Designing a Minibinder for a DUF596 Protein

We start with a minibinder of 74 residues and three helices. Its first two helices and the loop between them lie against the target, a DUF596 domain-containing protein from Neisseriaceae. Every structure and every effect on binding here comes from a computer model, with nothing measured at the bench.

The starting design: SEEIAKKIFALLNEINDVILANIPFISKKNLRMLDKKLIEISRAFYEIEDLEEVLEEAEELEEEVEEILEEDSQ

The target: MRKLNNHDVHKRYQDRLEEDVEFTINYELPLSCLWSTIKDFSSDFEEKTEAFFILFKELLRRGHLKLQRDGQIIGHTPEEWEQIFREVWPEYEIEPNPLPGYAPFDIGMWLTVEAPAYAVWIDPEDGSEYWAG

Predicted structure:
């Protein structure tokens, strides 16, 4: 396995970026499913994290995706949103040392229950909103 | 209780995988409904008042996915 190189990940992920953008827009997926969409890009958590944020930022840049918290759409730039998510992003894809008595936890569940914000999809034809969750 | 939590976690992930693997065969209306139910159950799971109830809801969602796949794939 090659050592992580951000230029290498950005270059490699570009080959499928358009396909994943179209897939996620077409099905208006929640954020946990954006993660699920890119999971087969790599077996390495850091490479998958880079792919996720490439897809995430592209969806935001195109205006198809907006983010909400507590019922309010928040207008950060894609780069500001990436930084917000990275500041609290889990260290591991699957929590390796769960506290006794606590339920198992992984990044998909984190994106469902503890994310800083959640997906709102914007229909390009009429601007209608689907609050995915 | 720890065993029930592991079972719920595995089942929720399995349901998500089945939905995504079959997504072209699910109507948009049904997909929205399934995604919202899965999210609701997932959030209830981590609030943890009654894990047996959460397990039952997850099992019911699994059955609903199977029914929808038969119905929507026709």
């Amino acid at each position: 396995m090659r050592k992580l190189n951000n230029h290498d990940v950005h270059k490699r992920y570009q080959d499928r970026l358009e396909e994943d953008v179209e897939f996620t827009i077409n099905y208006e997926l929640p954020l946990s499913c954006l993660w699920s969409t890119i999971k087969d890009f790599s077996s390495d958590f850091e490479e998958k994290t880079e792919a996720f944020f490439i897809l995430f930022k592209e969806l935001l840049r195109r205006g198809h995706l907006k983010l909400q918290r507590d019922g309010q759409i928040i207008g950060h730039t894609p780069e500001e949103w990436e930084q917000i998510f990275r500041e609290v992003w889990p260290e591991y894809e699957i929590e390796p040392n769960p506290l006794p008595g606590y339920a198992p936890f992984d990044i998909g569940m984190w994106l469902t229950v503890e994310a800083p914000a959640y997906a709102v999809w914007i229909d390009p034809e009429d601007g209608s909103e689907y609050w995915a969750g | 209780s720890e065993e029930i939590a592991k079972k719920i976690f595995a089942l929720l992930n399995e349901i998500n995988d089945v939905i995504l693997a079959n997504i072209p065969f699910i109507s948009k209306k049904n997909l929205r409904m399934l995604d919202k139910k899965l999210i609701e159950i997932s959030r209830a799971f981590y609030e943890i008042e009654d894990l047996e109830e959460v397990l039952e809801e997850a099992e019911e969602l699994e059955e609903e996915v199977e029914e929808i796949l038969e119905e929507d794939s026709q």

At one end of the interface, binder Phe9 and Tyr46 meet the target's loop around Pro104 and its helical Met109. In the middle, binder Ile39 rests on target Pro30 and Thr112. At the other end, binder Ile23 lies against target Phe23 and Tyr27, while binder Lys28 and Arg32 pair with target Glu28.

The first trial is Ser42Ala, in the binder's second helix, where the serine grazes target Met109, Thr112 and Val113. Computed binding goes down. Alanine settles against Met109, but binder Arg43 loses a hydrogen bond to the backbone of target Gly133, which may offset the added packing.

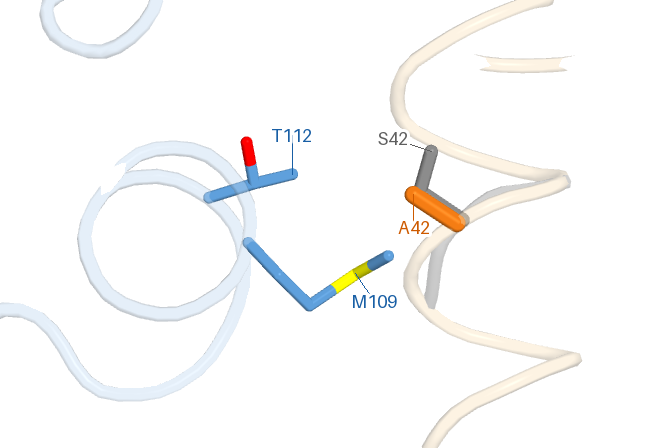
Ser42Ala, with the old side chain in gray, the new one in orange, and target Met109 and Thr112 in blue. Here and below, any dashes link polar atoms that lie close in one sampled model; the text counts only contacts that most of the models share.

Next, Ile39Arg replaces the second-helix isoleucine resting on target Pro30 and Thr112. It is predicted to destabilize the complex greatly. The model finds no reliable placement for the binder, probably because a long, charged side chain suits this largely nonpolar spot poorly.

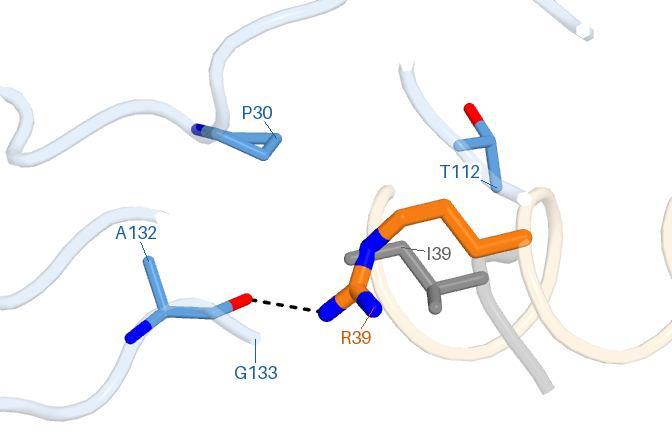
Ile39Arg beside target Pro30, Thr112, Ala132 and Gly133.

Leu12Phe/Lys36Thr changes a first-helix leucine that touches target Met109 and a second-helix lysine that lies on target Tyr130 and hydrogen-bonds to the Trp131 backbone. The result is expected to be a weaker binder. Phe12 still reaches Met109, but Thr36 only brushes Tyr130, and although other packing appears, binder Phe9 lets go of target Phe105 and Met109. Either crowding or the lost lysine contacts could be responsible.

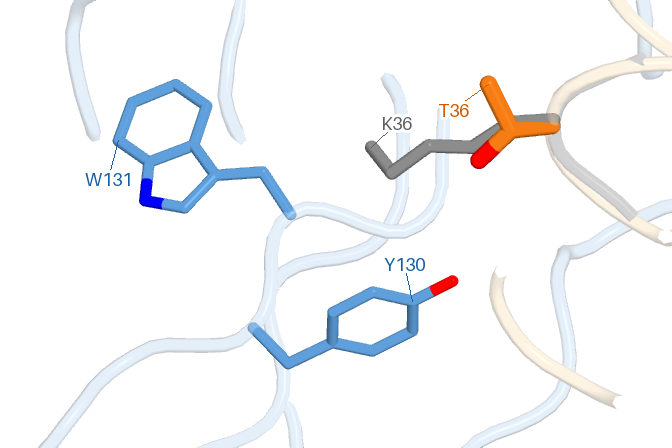
Lys36Thr beside target Tyr130 and Trp131.

Still on the starting design, Asn16Lys replaces a first-helix asparagine that hydrogen-bonds to target Ser36. This is predicted to stabilize the complex. The lysine bonds to target Ser32 instead and lies against Cys33, so its longer chain may offer both a polar tip and some packing. This design becomes the running best.

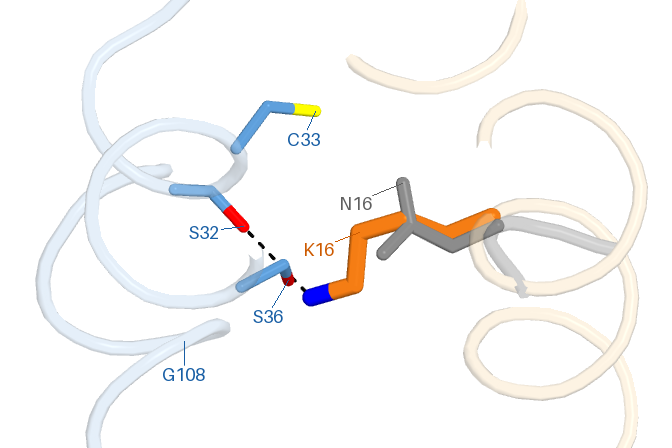
Asn16Lys among target Ser32, Cys33, Ser36 and Gly108.

Phe9Leu removes a first-helix ring that touches target Pro104, Phe105, Asp106 and Met109. The substitution is predicted to be harmful. Leucine keeps only Pro104 and Asp106, and binder Tyr46 loses much of its hold on the same region. The ring seems both to fill this space and to support its neighbor.

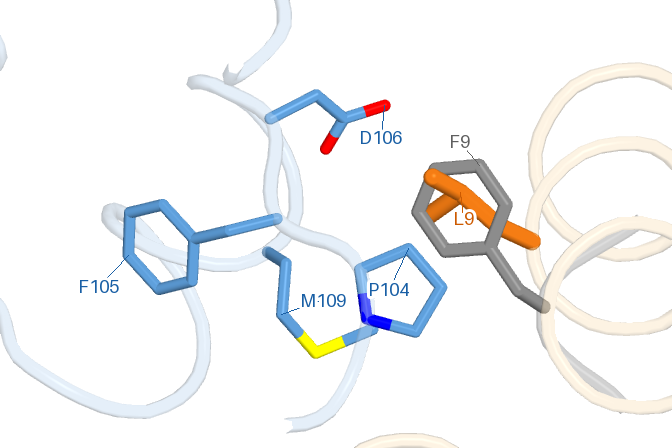
Phe9Leu against target Pro104, Phe105, Asp106 and Met109.

Now take Arg32Leu/Phe45Tyr, both in the second helix. The arginine forms a salt bridge with target Glu28 and leans on Tyr130, while the phenylalanine touches target Ala103. Computed binding goes down sharply. There is no trustworthy structure to inspect, and this trial alone cannot divide the blame.

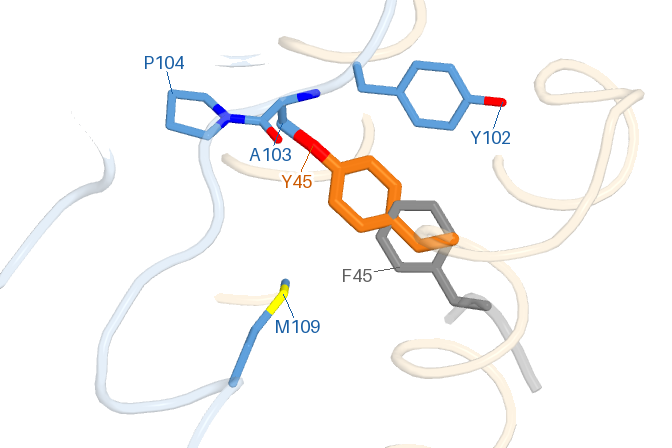
Phe45Tyr near target Tyr102, Ala103, Pro104 and Met109.

Lys16Asn/Pro24Glu reverts the lysine on target Ser32 and Cys33 and replaces a loop proline that skims target Tyr27. The pair is predicted to be harmless, with no clear gain, so the running best keeps Lys16. Asn16 regains target Ser36, and Glu24 remains peripheral. Perhaps the glutamate compensates, or perhaps the lysine's advantage is less secure than it first looks.

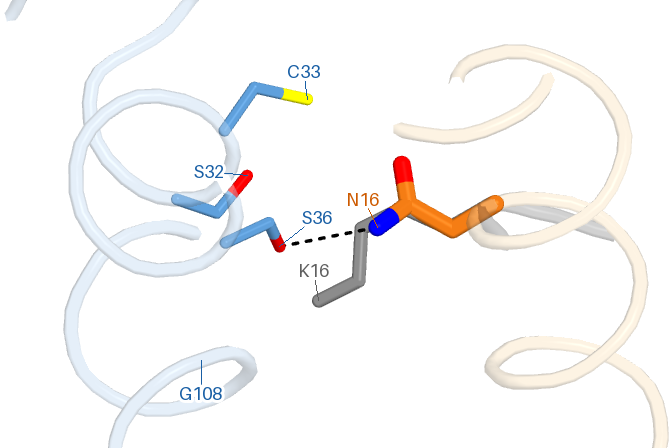
Lys16Asn among target Ser32, Cys33, Ser36 and Gly108.

Arg32Leu now comes alone, replacing the partner of target Glu28 and Tyr130. This design is expected to be a much weaker binder. Leucine still touches Tyr130 but cannot form the salt bridge, which suggests that the charge pair matters. This substitution could by itself account for the earlier drop with Phe45Tyr.

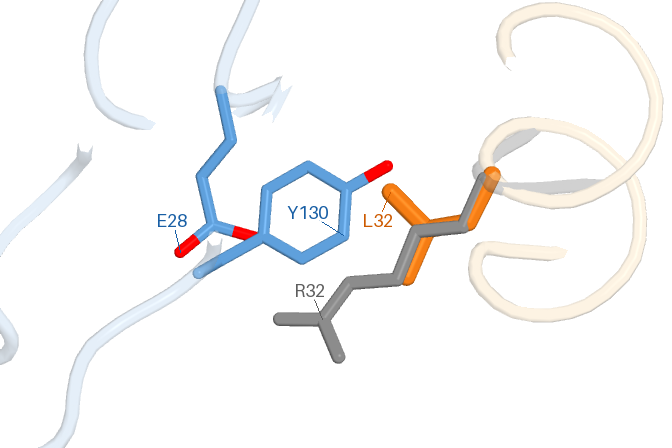
Arg32Leu beside target Glu28 and Tyr130.

Pro24Ser/Arg43Pro changes the loop proline near target Tyr27 and a second-helix arginine that bonds to the backbone of target Thr112 and touches Val113. It is predicted to be very harmful. The binder's position becomes uncertain. A proline within a helix is the natural suspect, since it interrupts backbone hydrogen bonding, but neither substitution is tested alone.

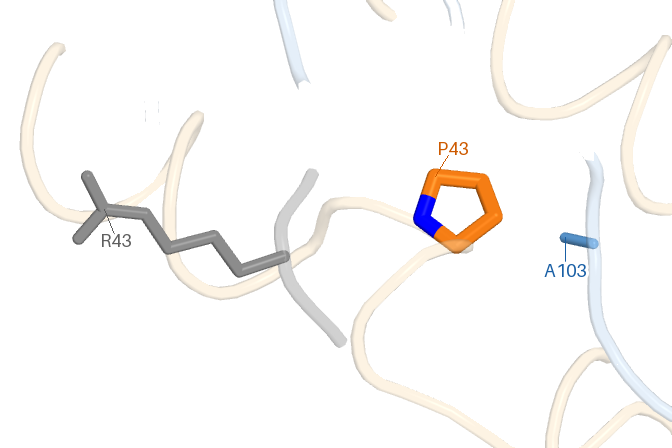
Arg43Pro near target Ala103, with the old binder superimposed on the new pose.

In Ile23Val/Ser42Asp, the loop isoleucine starts against target Phe23 and Tyr27, and the serine at the edge of target Met109, Thr112 and Val113. Computed binding goes far down. Valine keeps both aromatic partners, while Asp42 makes only glancing contact and binder Phe9 loses target Phe105 and Met109. A negative charge beside the methionine may be costly, though the smaller valine could contribute.

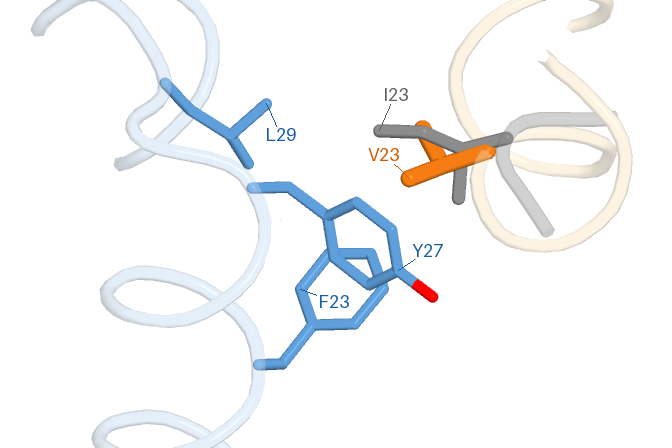
Ile23Val against target Phe23, Tyr27 and Leu29.

Ile39Arg returns, now with Lys16 present and the isoleucine touching target Gly133 as well as Pro30 and Thr112. It is again predicted to destabilize the complex severely. No dependable arrangement emerges, consistent with a site that prefers a compact, nonpolar side chain.

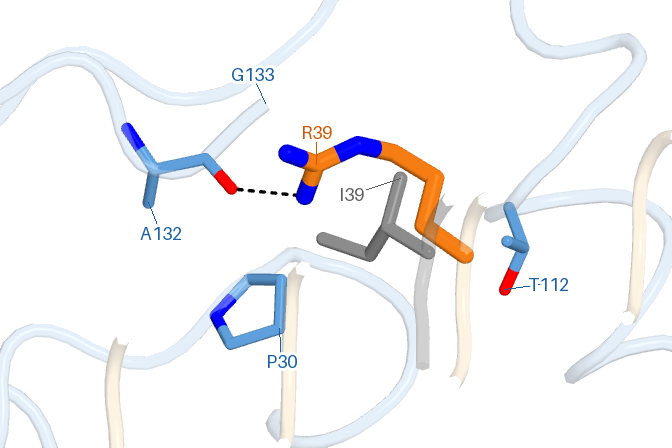
Ile39Arg with target Pro30, Thr112, Ala132 and Gly133.

Tyr46Gln replaces a second-helix tyrosine that touches target Ala103, Phe105, Met109 and Val113 and bonds to the Pro104 backbone. A far weaker binder is expected. Glutamine keeps Val113 and finds a hydrogen bond to target Glu114, apparently a poor exchange for the ring's broad packing.

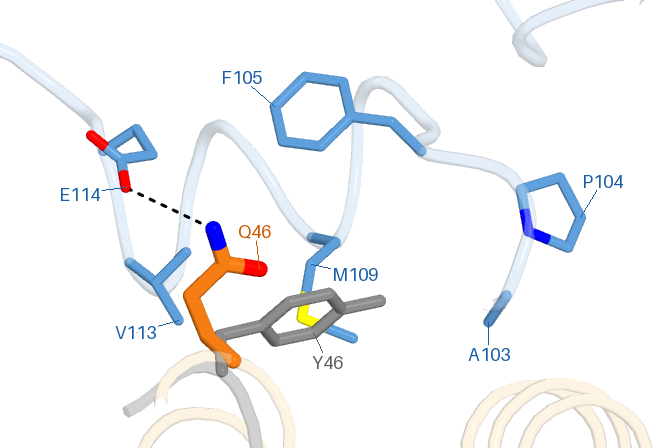
Tyr46Gln among target Ala103, Pro104, Phe105, Met109, Val113 and Glu114.

Lys6Arg/Ile23Asn alters a first-helix lysine that just reaches target Pro104 and the loop isoleucine on target Phe23 and Tyr27. Together they are predicted to do great harm. The model cannot settle on a binding geometry. A polar amide plausibly suits those aromatic rings badly, although Arg6 cannot be excluded as a cause.

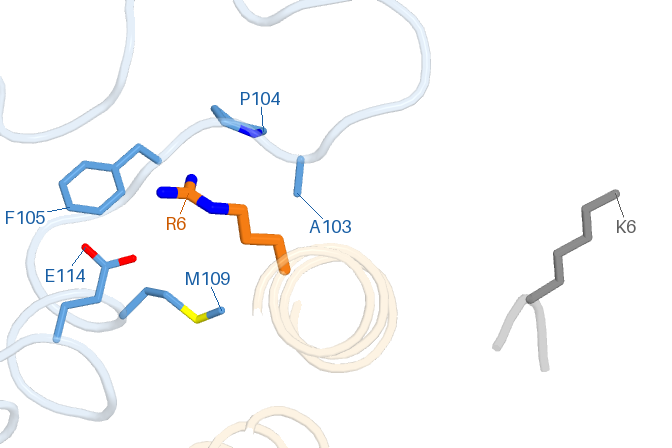
Lys6Arg with target Ala103, Pro104, Phe105, Met109 and Glu114, the old binder overlaid on the new pose.

Asp35Phe/Lys36Asp changes neighbors in the second helix. The aspartate only grazes target Pro30, and in the running best the lysine has no consistent partner. Computed binding goes up. Phe35 nestles against target Leu29, Pro30 and Cys33, and Asp36 hydrogen-bonds to target Tyr130. Covering that nonpolar patch and adding the bond may both help, so the credit belongs to the pair. Both join Lys16 in the running best.

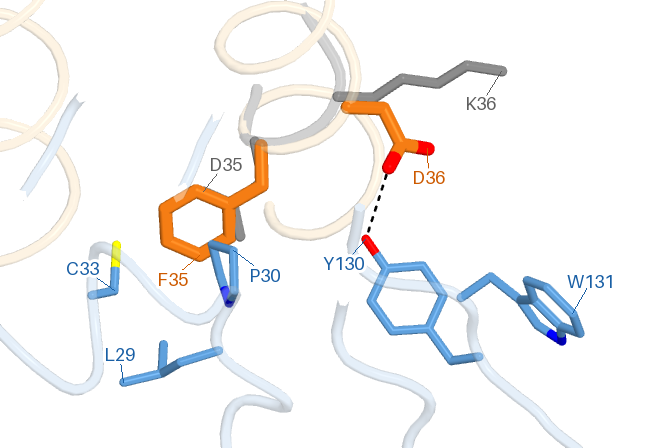
Asp35Phe/Lys36Asp with target Leu29, Pro30, Cys33, Tyr130 and Trp131.

Arg32Val/Arg43Met replaces two arginines, the first engaging target Glu28 and Tyr130, the second target Thr112 and Val113. This is predicted to destabilize the complex strongly. Val32 retains only packing with Tyr130, Met43 hardly reaches Val113, and binder Asp36 loses its hydrogen bond. The missing polar contacts are the likely cost, as with Arg32Leu.

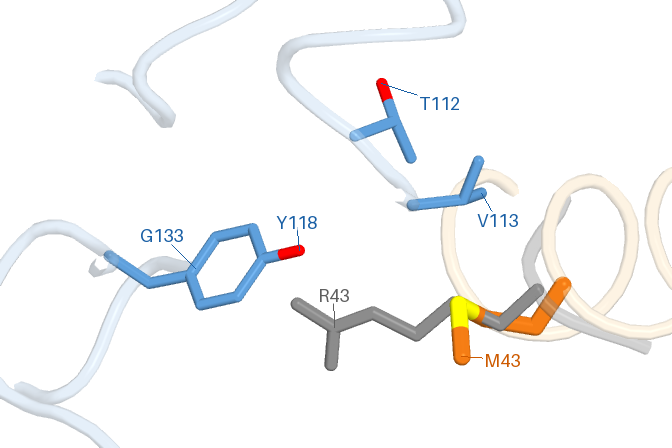
Arg43Met near target Thr112, Val113, Tyr118 and Gly133.

Glu62Lys reverses a charge in the third helix, where the glutamate has no lasting contact with the target. Computed binding is about unchanged, and the running best stands. The lysine finds no partner either, presumably because it lies away from the interface.

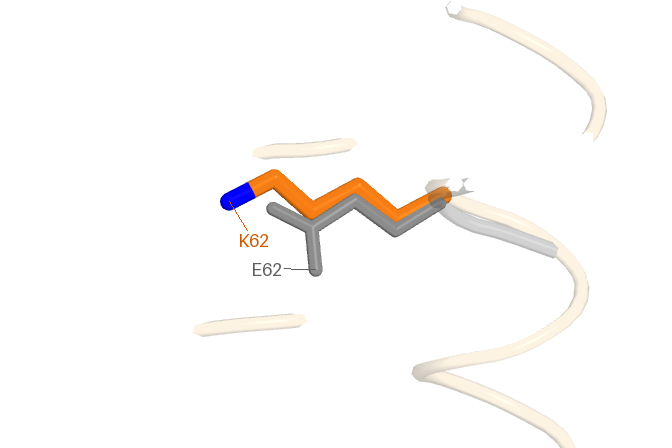
Glu62Lys, with no target residue close enough to show.

The best design overall is therefore Asn16Lys/Asp35Phe/Lys36Asp. It has a confidently modelled interface and is expected to be a much stronger binder than the starting design.

Its sequence: SEEIAKKIFALLNEIKDVILANIPFISKKNLRMLFDKLIEISRAFYEIEDLEEVLEEAEELEEEVEEILEEDSQ

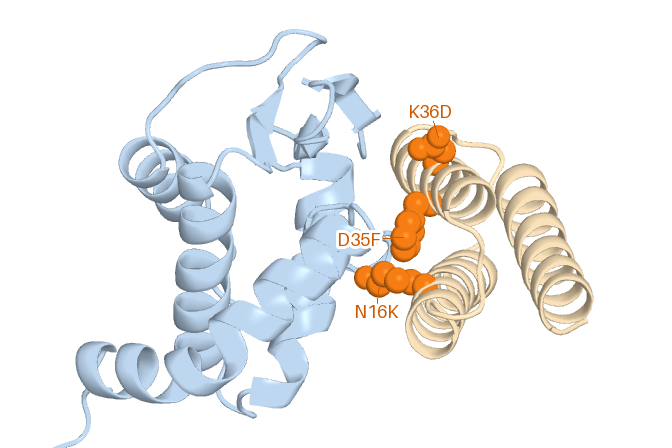
The whole final complex, with the target in pale blue, the binder in pale orange, and the side chains of Asn16Lys/Asp35Phe/Lys36Asp as orange spheres.

So what does this target want? The predictions favor aromatic rings at binder positions 9 and 46, against the target's Pro104 loop and Met109, and a compact nonpolar side chain at 39, over target Pro30 and Thr112. They favor arginine at 32 to pair with target Glu28, and Phe35 together with Asp36 to cover the patch around target Leu29 and bond to Tyr130. With less certainty, they favor binder Lys16, a nonpolar residue at 23, Ser42 and Arg43.

They argue against arginine at binder position 39, against losing the ring at 9 or 46, and against trading Arg32 for a hydrophobic residue. Proline at 43, aspartate at 42 and asparagine at 23 also look worth avoiding, though that evidence comes only from paired substitutions.